The nanobody in this run covers a patch of the immunity protein Imm1 from Variovorax that is built mainly from strands and nearby loops, with aromatic, polar and acidic side chains lying close together. Structures and binding changes alike are computer predictions, not laboratory measurements.

Target sequence: MIDVTLNGELRAVASPQALRTALARFDADLPHYELWLCVPDGPSLCMLRSGPDAWLMHLRHPGDPGFTSEGDTARDGVAHYTLSNGQVDEYPLAWCIGLPRCHDAVVHFFASAGGRFDGVAWRES

Starting nanobody: QVQLVESGGGLVQAGDSLRLSCAASGRLFGGRAYGWFRQAPGKERERVASIFGLSGSTDYADSVKGRFTISRDNAKRTLYLQMNTLKPEDTAVYYCAAGWATRFDYWGQGTQVTVSS

Backbone model:
């Protein structure tokens, strides 16, 4: 079972299609969010979104250094993200990828029980 | 694969200073969130301080603001907590932790700090 948490709140998700529909609503309704998908004692995926900017991190297991998405490496600077606990973090704009690609990776992770989506360029941290 | 090892704890008097260190091994540095947490007997673990892996931005629990400073040395892969003006209420096991965003998924074993009056 995959735990889906939006801004610290657990969400019931019955299917990959339900998840894709939910993602569209999250983007329409919220200015920013922290989304986690977690396989207990297994892989995890986080999508961080701040307005038009979003990026992903994939962990193969607890304690994994992990993989971050690689976007346009020519983008300098950072975006600010308000996390589920109110903390504000900064992450490179170069890691950001388009929201449809983020959705594909999130749905793929859910459907494959923890798989890393090949449609994203990943950088090992 | 990743190991976090705290050191520097001990018994001190109220008003003293103490510096904790956390050595990280593996590929754990840069771009990650790091933090110091503490747990006193009979209490839930609480966040003390966190540091943002890319920019080095910091955040502190209200109870330690102005007294504690989190920092890191990327070359040595070491996280620090400088604790000044210690109070008996600071007595706890202190843990360093690593993670992403709000999830800290890797923890050290902890180091005891005891502040006597």

Residues are numbered sequentially along each chain, not by an antibody scheme. Every mutation is in the binder, and each variant is compared with the reference, the best design so far, which at first is the starting nanobody.

Q: What happens with histidine in place of both Ser50 in CDR2 and Thr102 in CDR3?

A: The variant ranks far lower, and the model cannot place it reliably. In the reference, Ser50 hydrogen bonds to target Gln87, while Thr102 bonds to target Glu34 and Ser84 and rests against Leu83 and Asn85. An imidazole ring may be too bulky to replace either small hydroxyl side chain.

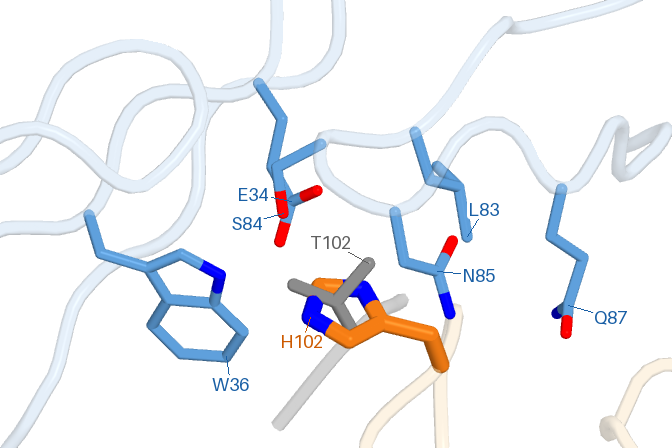
Histidine in place of Thr102 near target Glu34, Leu83 and Ser84, with the old side chain gray, the new one orange and the target blue. Throughout, dashed lines are the polar contacts of just the one model drawn; a bond that most other predictions lack is treated as absent in the text.

Q: How about threonine in place of Asp59 in CDR2, with arginine in place of Ala101 in CDR3?

A: The pair is predicted to be severely damaging, and the binding geometry becomes uncertain. Asp59 only grazes target Gln87, but Ala101 sits against target Glu34, Leu48 and Leu83. A long, charged arginine plausibly lacks room there, even with an acid nearby.

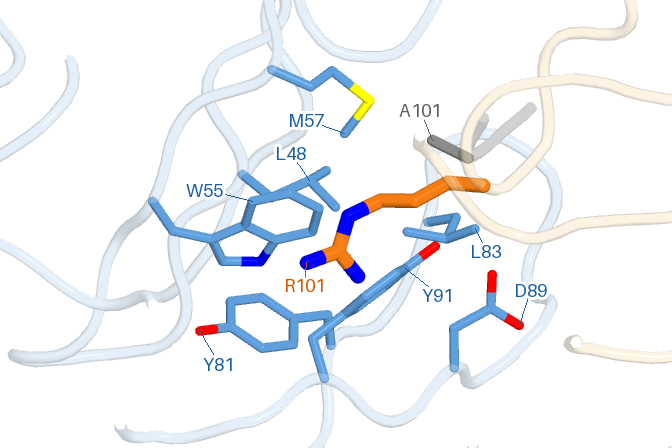
Arginine in place of Ala101, overlaid on the reference pose, with target Leu48, Trp55 and Leu83.

Q: What of arginine in place of Thr102 and leucine in place of Asp105, both in CDR3?

A: Binding is predicted to be much weaker, with no dependable pose. Arginine could in principle pair with target Glu34, but it is unlikely to reproduce threonine's short-range bonds. Leucine's side chain cannot make the hydrogen bond that Asp105 forms with the backbone of target Gly63.

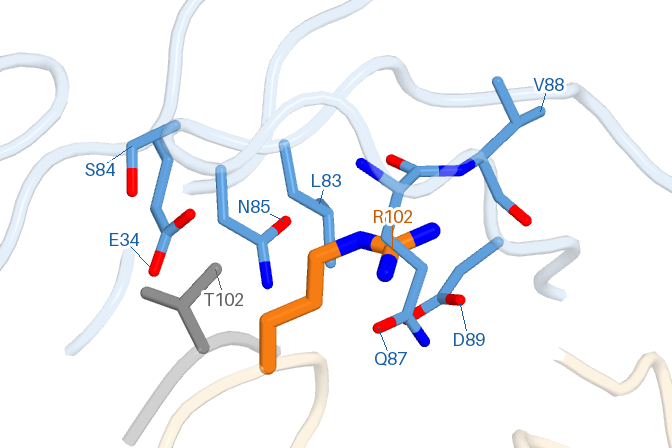
Arginine in place of Thr102, overlaid on the reference pose, with target Glu34, Ser84 and Asn85.

Q: How does asparagine in place of Ser57 in CDR2 fare with glutamate in place of Asp105?

A: This variant ranks lower, and its placement is uncertain. Ser57 makes only marginal contact with target Glu90. Glutamate keeps the charge of Asp105 but adds a carbon, which may spoil the bond to the backbone of target Gly63.

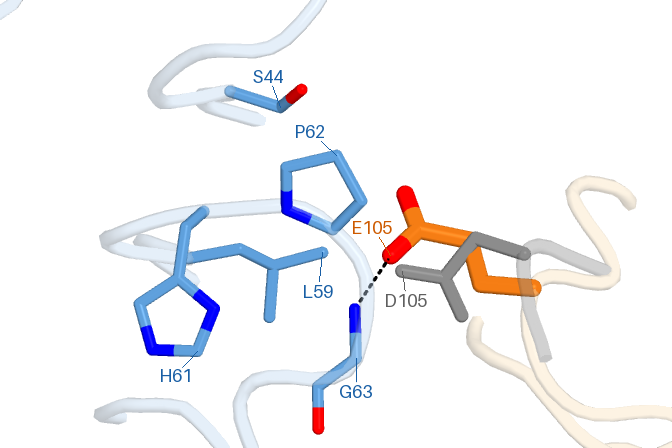
Glutamate in place of Asp105, with target His61, Pro62 and Gly63.

Q: What follows from isoleucine in place of Leu54 and tyrosine in place of Ser57, both in CDR2?

A: The combination is computed to be unfavorable. Tyr57 lies against target Val88, but Ile54 has no consistent contact, whereas leucine touches target Pro92. Elsewhere, binder Arg47 reaches target Gln87, and binder Trp100 and Tyr106 gain hydrogen bonds to the target backbone. However, Ala101, Thr102 and Arg103 lose their respective contacts with target Glu34, Ser84 and Cys38. The gains apparently do not make up for those losses.

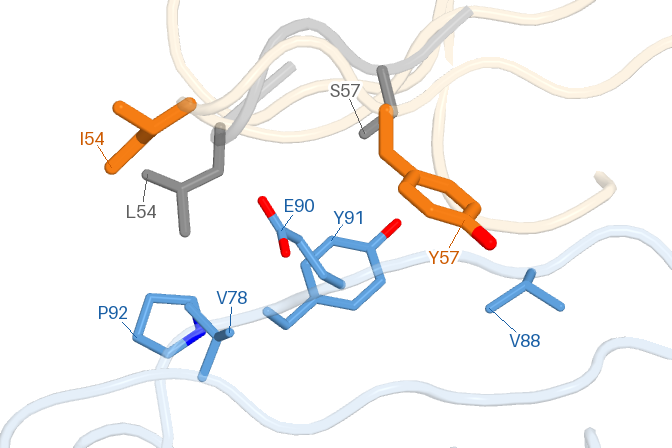
Isoleucine in place of Leu54 and tyrosine in place of Ser57, with target Val88, Glu90 and Pro92.

Q: What about aspartate in place of Ser55 in CDR2, with glutamate in place of Asp105?

A: The design ranks far lower and has no trustworthy pose. Ser55 rests on target Glu90, next to Asp89, so another acid there may be repelled. The glutamate again puts the bond to target Gly63 at risk, so the two effects cannot be separated.

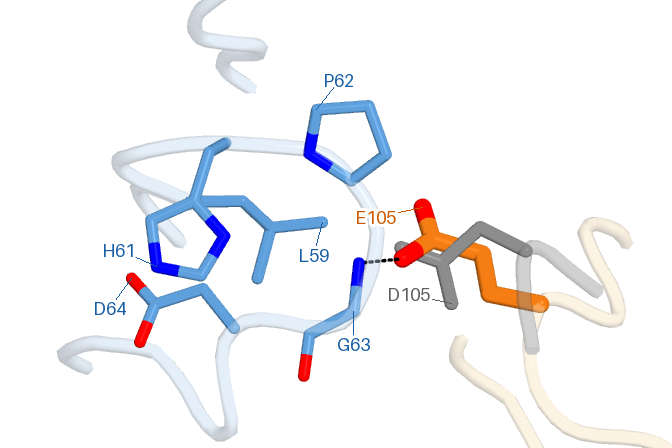
Glutamate in place of Asp105, with target Pro62, Gly63 and Asp64.

Q: And tyrosine in place of Ser55, with glutamine in place of Asp105?

A: These mutations are predicted to be deleterious. Tyr55 touches target Val78 instead of Glu90, and Gln105 trades the hydrogen bond to target Gly63 for contact with Leu59. Binder Ala101 and Arg103 also lose touch with target Glu34 and Cys38, suggesting that the longer side chains disturb how CDR3 sits.

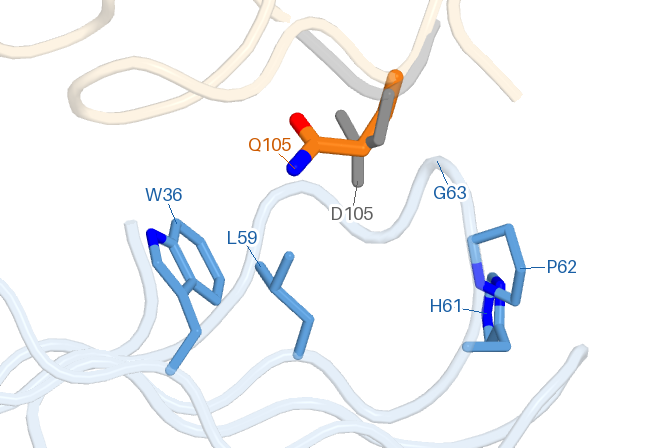
Glutamine in place of Asp105, with target Leu59, Pro62 and Gly63.

Q: What is the effect of tyrosine in place of Phe52 and isoleucine in place of Ser55, both in CDR2?

A: The variant is predicted to bind more tightly and becomes the reference. Where Phe52 touches target Asp89 and Tyr91, Tyr52 lies against Leu83 and Gln87 and hydrogen bonds to Asn85. Ile55 spreads over target Val88, Asp89 and Glu90, and the backbones of both Ile55 and binder Leu54 bond to Asp89. Branched side chains favor extended backbones, which may help the loop settle along this target strand. Binder Trp100 and Ala101 give up contacts with target Thr68 and Leu48, apparently an affordable price.

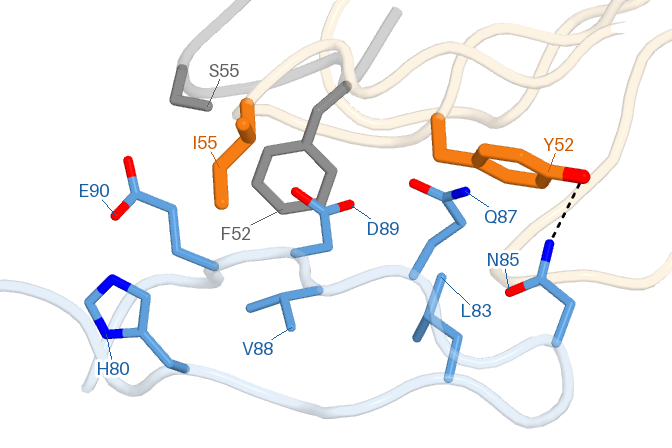
Tyrosine in place of Phe52 and isoleucine in place of Ser55, with target Asn85, Gln87, Val88 and Asp89.

Q: How does isoleucine in place of Leu54 do with tyrosine in place of Arg103 in CDR3?

A: It ranks far below the reference, without a reliable pose. Leu54 bonds to target Asp89 through its backbone and touches Glu90 and Pro92. Arg103 lies on target Trp36 and Cys38, and tyrosine would forfeit any attraction between its positive charge and the tryptophan ring.

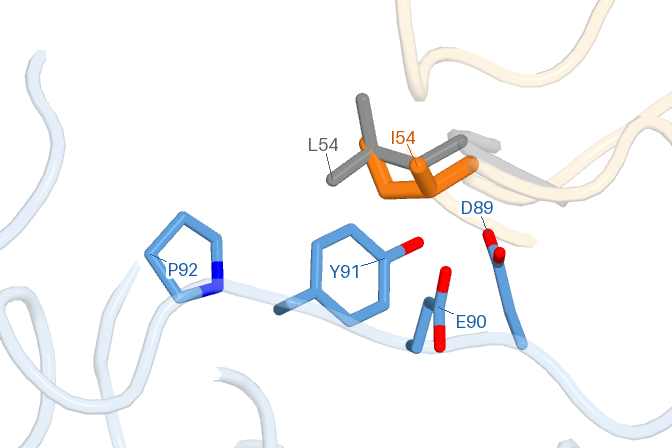
Isoleucine in place of Leu54, overlaid on the reference pose, with target Asp89, Glu90 and Pro92.

Q: What comes of lysine in place of Arg32 in CDR1 and glutamine in place of Ala101?

A: The result is computed to be strongly unfavorable, and the model settles on no clear arrangement. Arg32 hydrogen bonds to the backbone of target Pro65, which the shorter lysine may not manage. Glutamine, like arginine earlier, may crowd the space that Ala101 occupies beside target Glu34.

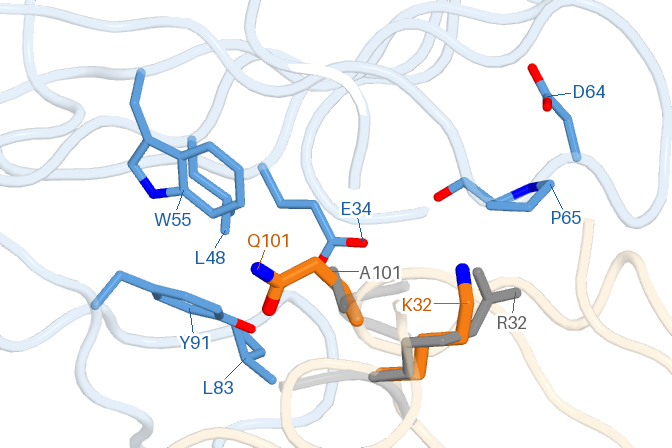
Glutamine in place of Ala101 and lysine in place of Arg32, overlaid on the reference pose, with target Glu34 and Pro65.

Q: What about isoleucine in place of Leu28 in CDR1, with aspartate in place of Arg103?

A: Much weaker binding is predicted, again with an uncertain pose. Leu28 only brushes target Ser125, so position 103 is the likelier cause. Aspartate reverses the charge and is probably too short to cover target Trp36 and Cys38.

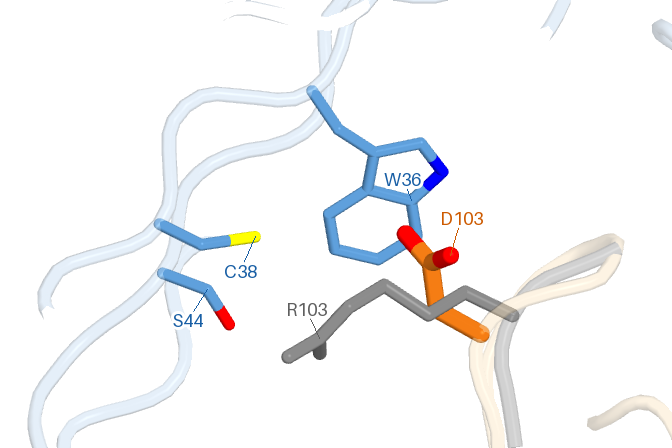
Aspartate in place of Arg103, overlaid on the reference pose, with target Trp36, Cys38 and Ser44.

Q: How do tyrosine in place of Trp100 and asparagine in place of Thr102, both in CDR3, compare with the reference?

A: They are predicted to be highly damaging, leaving no convincing placement. Trp100 nestles among target Trp36, Trp55, Met57 and Leu59, a hydrophobic cluster that a smaller, more polar ring probably fills less well. Asparagine can hydrogen bond, but its shape may not preserve threonine's links to target Glu34 and Ser84.

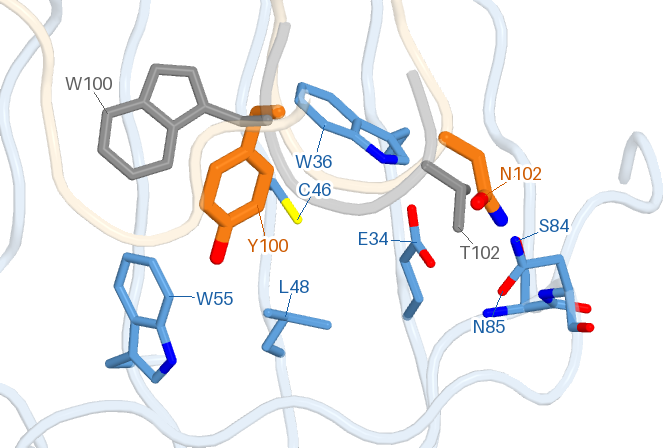
Tyrosine in place of Trp100 and asparagine in place of Thr102, overlaid on the reference pose, with target Glu34, Trp36, Trp55 and Ser84.

Q: What happens with serine in place of Ala33 in CDR1 and glycine in place of Ser57?

A: This variant ranks far higher and is the new reference. Position 33 has no consistent target contact before or after. Ser57 bonds to the backbone of target Val88 in the previous reference, whereas Gly57 only skims Gln87, and binder Gly53 loses a backbone bond to target Asp89. The contacts do not explain the gain. Glycine may let CDR2 relax, or Ser33 may support the loops from within.

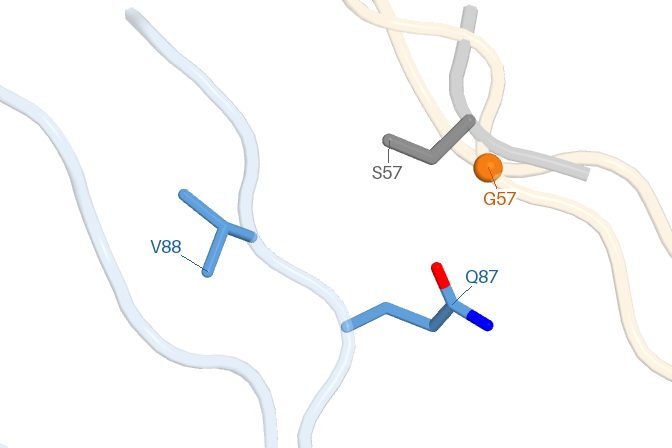
Glycine in place of Ser57, with target Gln87 and Val88.

Q: What about methionine in place of Gly57, with phenylalanine in place of Tyr106 in CDR3?

A: The pair is predicted to be strongly deleterious, and the pose is in doubt. Methionine adds bulk and restricts the backbone near target Gln87. Phenylalanine keeps the ring of Tyr106, which rests on target Gly63, but removes its hydroxyl. Either mutation could be responsible.

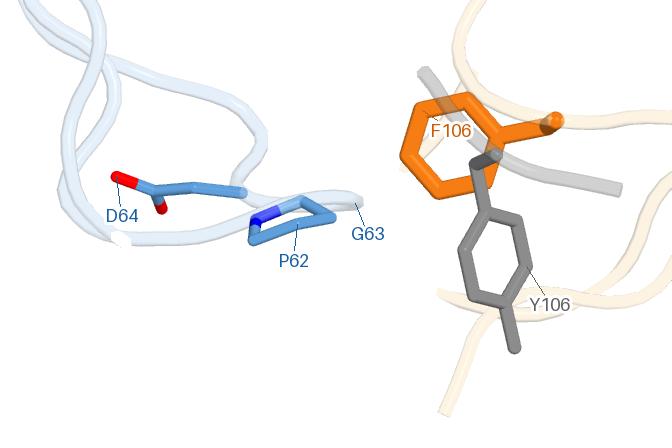
Phenylalanine in place of Tyr106, with target Pro62, Gly63 and Asp64.

Q: What does serine in place of Ile55 do alongside phenylalanine in place of Arg103?

A: Together they are computed to be very unfavorable. Ser55 keeps the backbone bond to target Asp89 and adds a bond to the backbone of Val88, but loses isoleucine's packing against Val88 and Glu90. Phe103 still covers target Trp36 and Cys38, yet lacks arginine's charge and its hydrogen bond to target Ser44. Merely covering that tryptophan may not be enough.

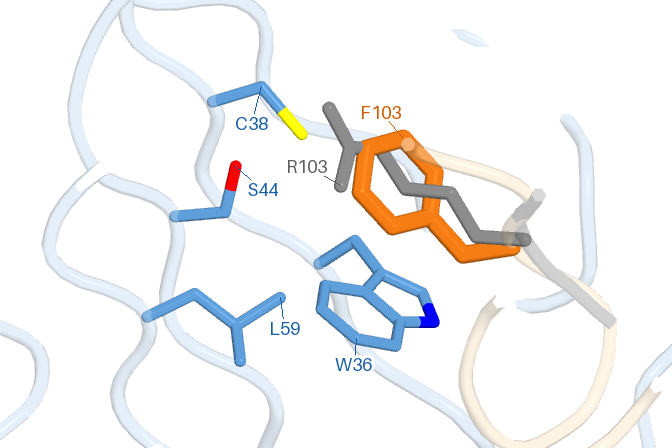
Phenylalanine in place of Arg103, with target Trp36, Cys38 and Ser44.

Q: And glutamine in place of Gly57, with aspartate in place of Thr58 in CDR2?

A: The variant ranks far lower. Gln57 leans on target Val88 and bonds to its backbone, and binder Gly53 regains its bond to target Asp89. Asp58, however, loses threonine's backbone bond to target Gln87 and adds negative charge near an acidic strand. That change, or the loss of glycine's flexibility, seems to outweigh the added bonds.

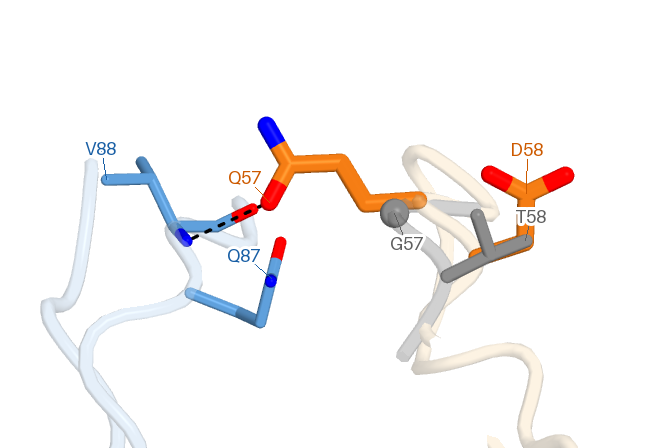
Glutamine in place of Gly57 and aspartate in place of Thr58, with target Gln87 and Val88.

Q: What is the outcome with methionine in place of Gly31 in CDR1 and isoleucine in place of Leu54?

A: The mutations are predicted to be advantageous, and both are carried forward. Gly31 hardly reaches target Tyr91, whereas Met31 lies against target Trp95, a good partner for a flexible, sulfur-containing side chain. Ile54 keeps the contacts with target Asp89 and Glu90 and adds Tyr91, and binder Leu28 now rests on target Ser125. Ile54 also appears in two lower-ranking variants, so its value may depend on its surroundings, or the gain may come from Met31.

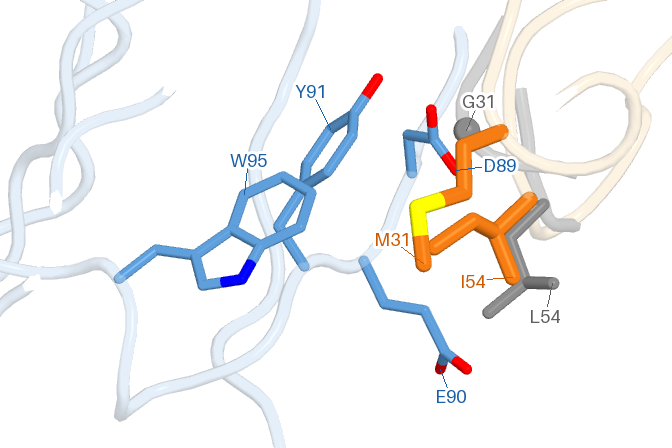
Isoleucine in place of Leu54 and methionine in place of Gly31, with target Glu90, Tyr91 and Trp95.

That variant is the best overall. It ranks far above the starting nanobody, has a confidently predicted interface, and carries Met31, Ser33, Tyr52, Ile54, Ile55 and Gly57.

Final sequence: QVQLVESGGGLVQAGDSLRLSCAASGRLFGMRSYGWFRQAPGKERERVASIYGIIGGTDYADSVKGRFTISRDNAKRTLYLQMNTLKPEDTAVYYCAAGWATRFDYWGQGTQVTVSS

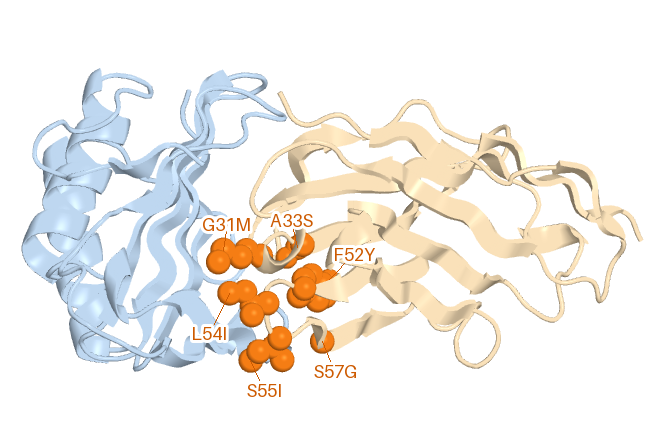
The final complex, with the target pale blue, the binder pale orange and the side chains that differ from the start as orange spheres.

Q: What does this target want from a binder?

A: Every variant changes two residues, so preferences at single positions are inferences. The predictions favor keeping the CDR3 core: a large aromatic Trp100 in the target's hydrophobic cluster, a small Ala101 and a compact, hydrogen-bonding Thr102 at target Glu34, a positive Arg103 over target Trp36, and a short Asp105 at target Gly63.

In CDR2, they favor an aromatic ring with a hydroxyl at 52, branched hydrophobic side chains at 54 and 55 along target Val88 to Tyr91, glycine at 57, and Thr58 with its backbone bond to target Gln87. In CDR1, they favor Met31 against target Trp95 and Arg32 bonded to target Pro65, with Ser33 alongside.

The predictions argue against enlarging positions 101, 102, 105 or 57, removing the charge at 103, and adding acids near target Asp89 and Glu90. They also show that extra hydrogen bonds alone do not ensure a higher rank.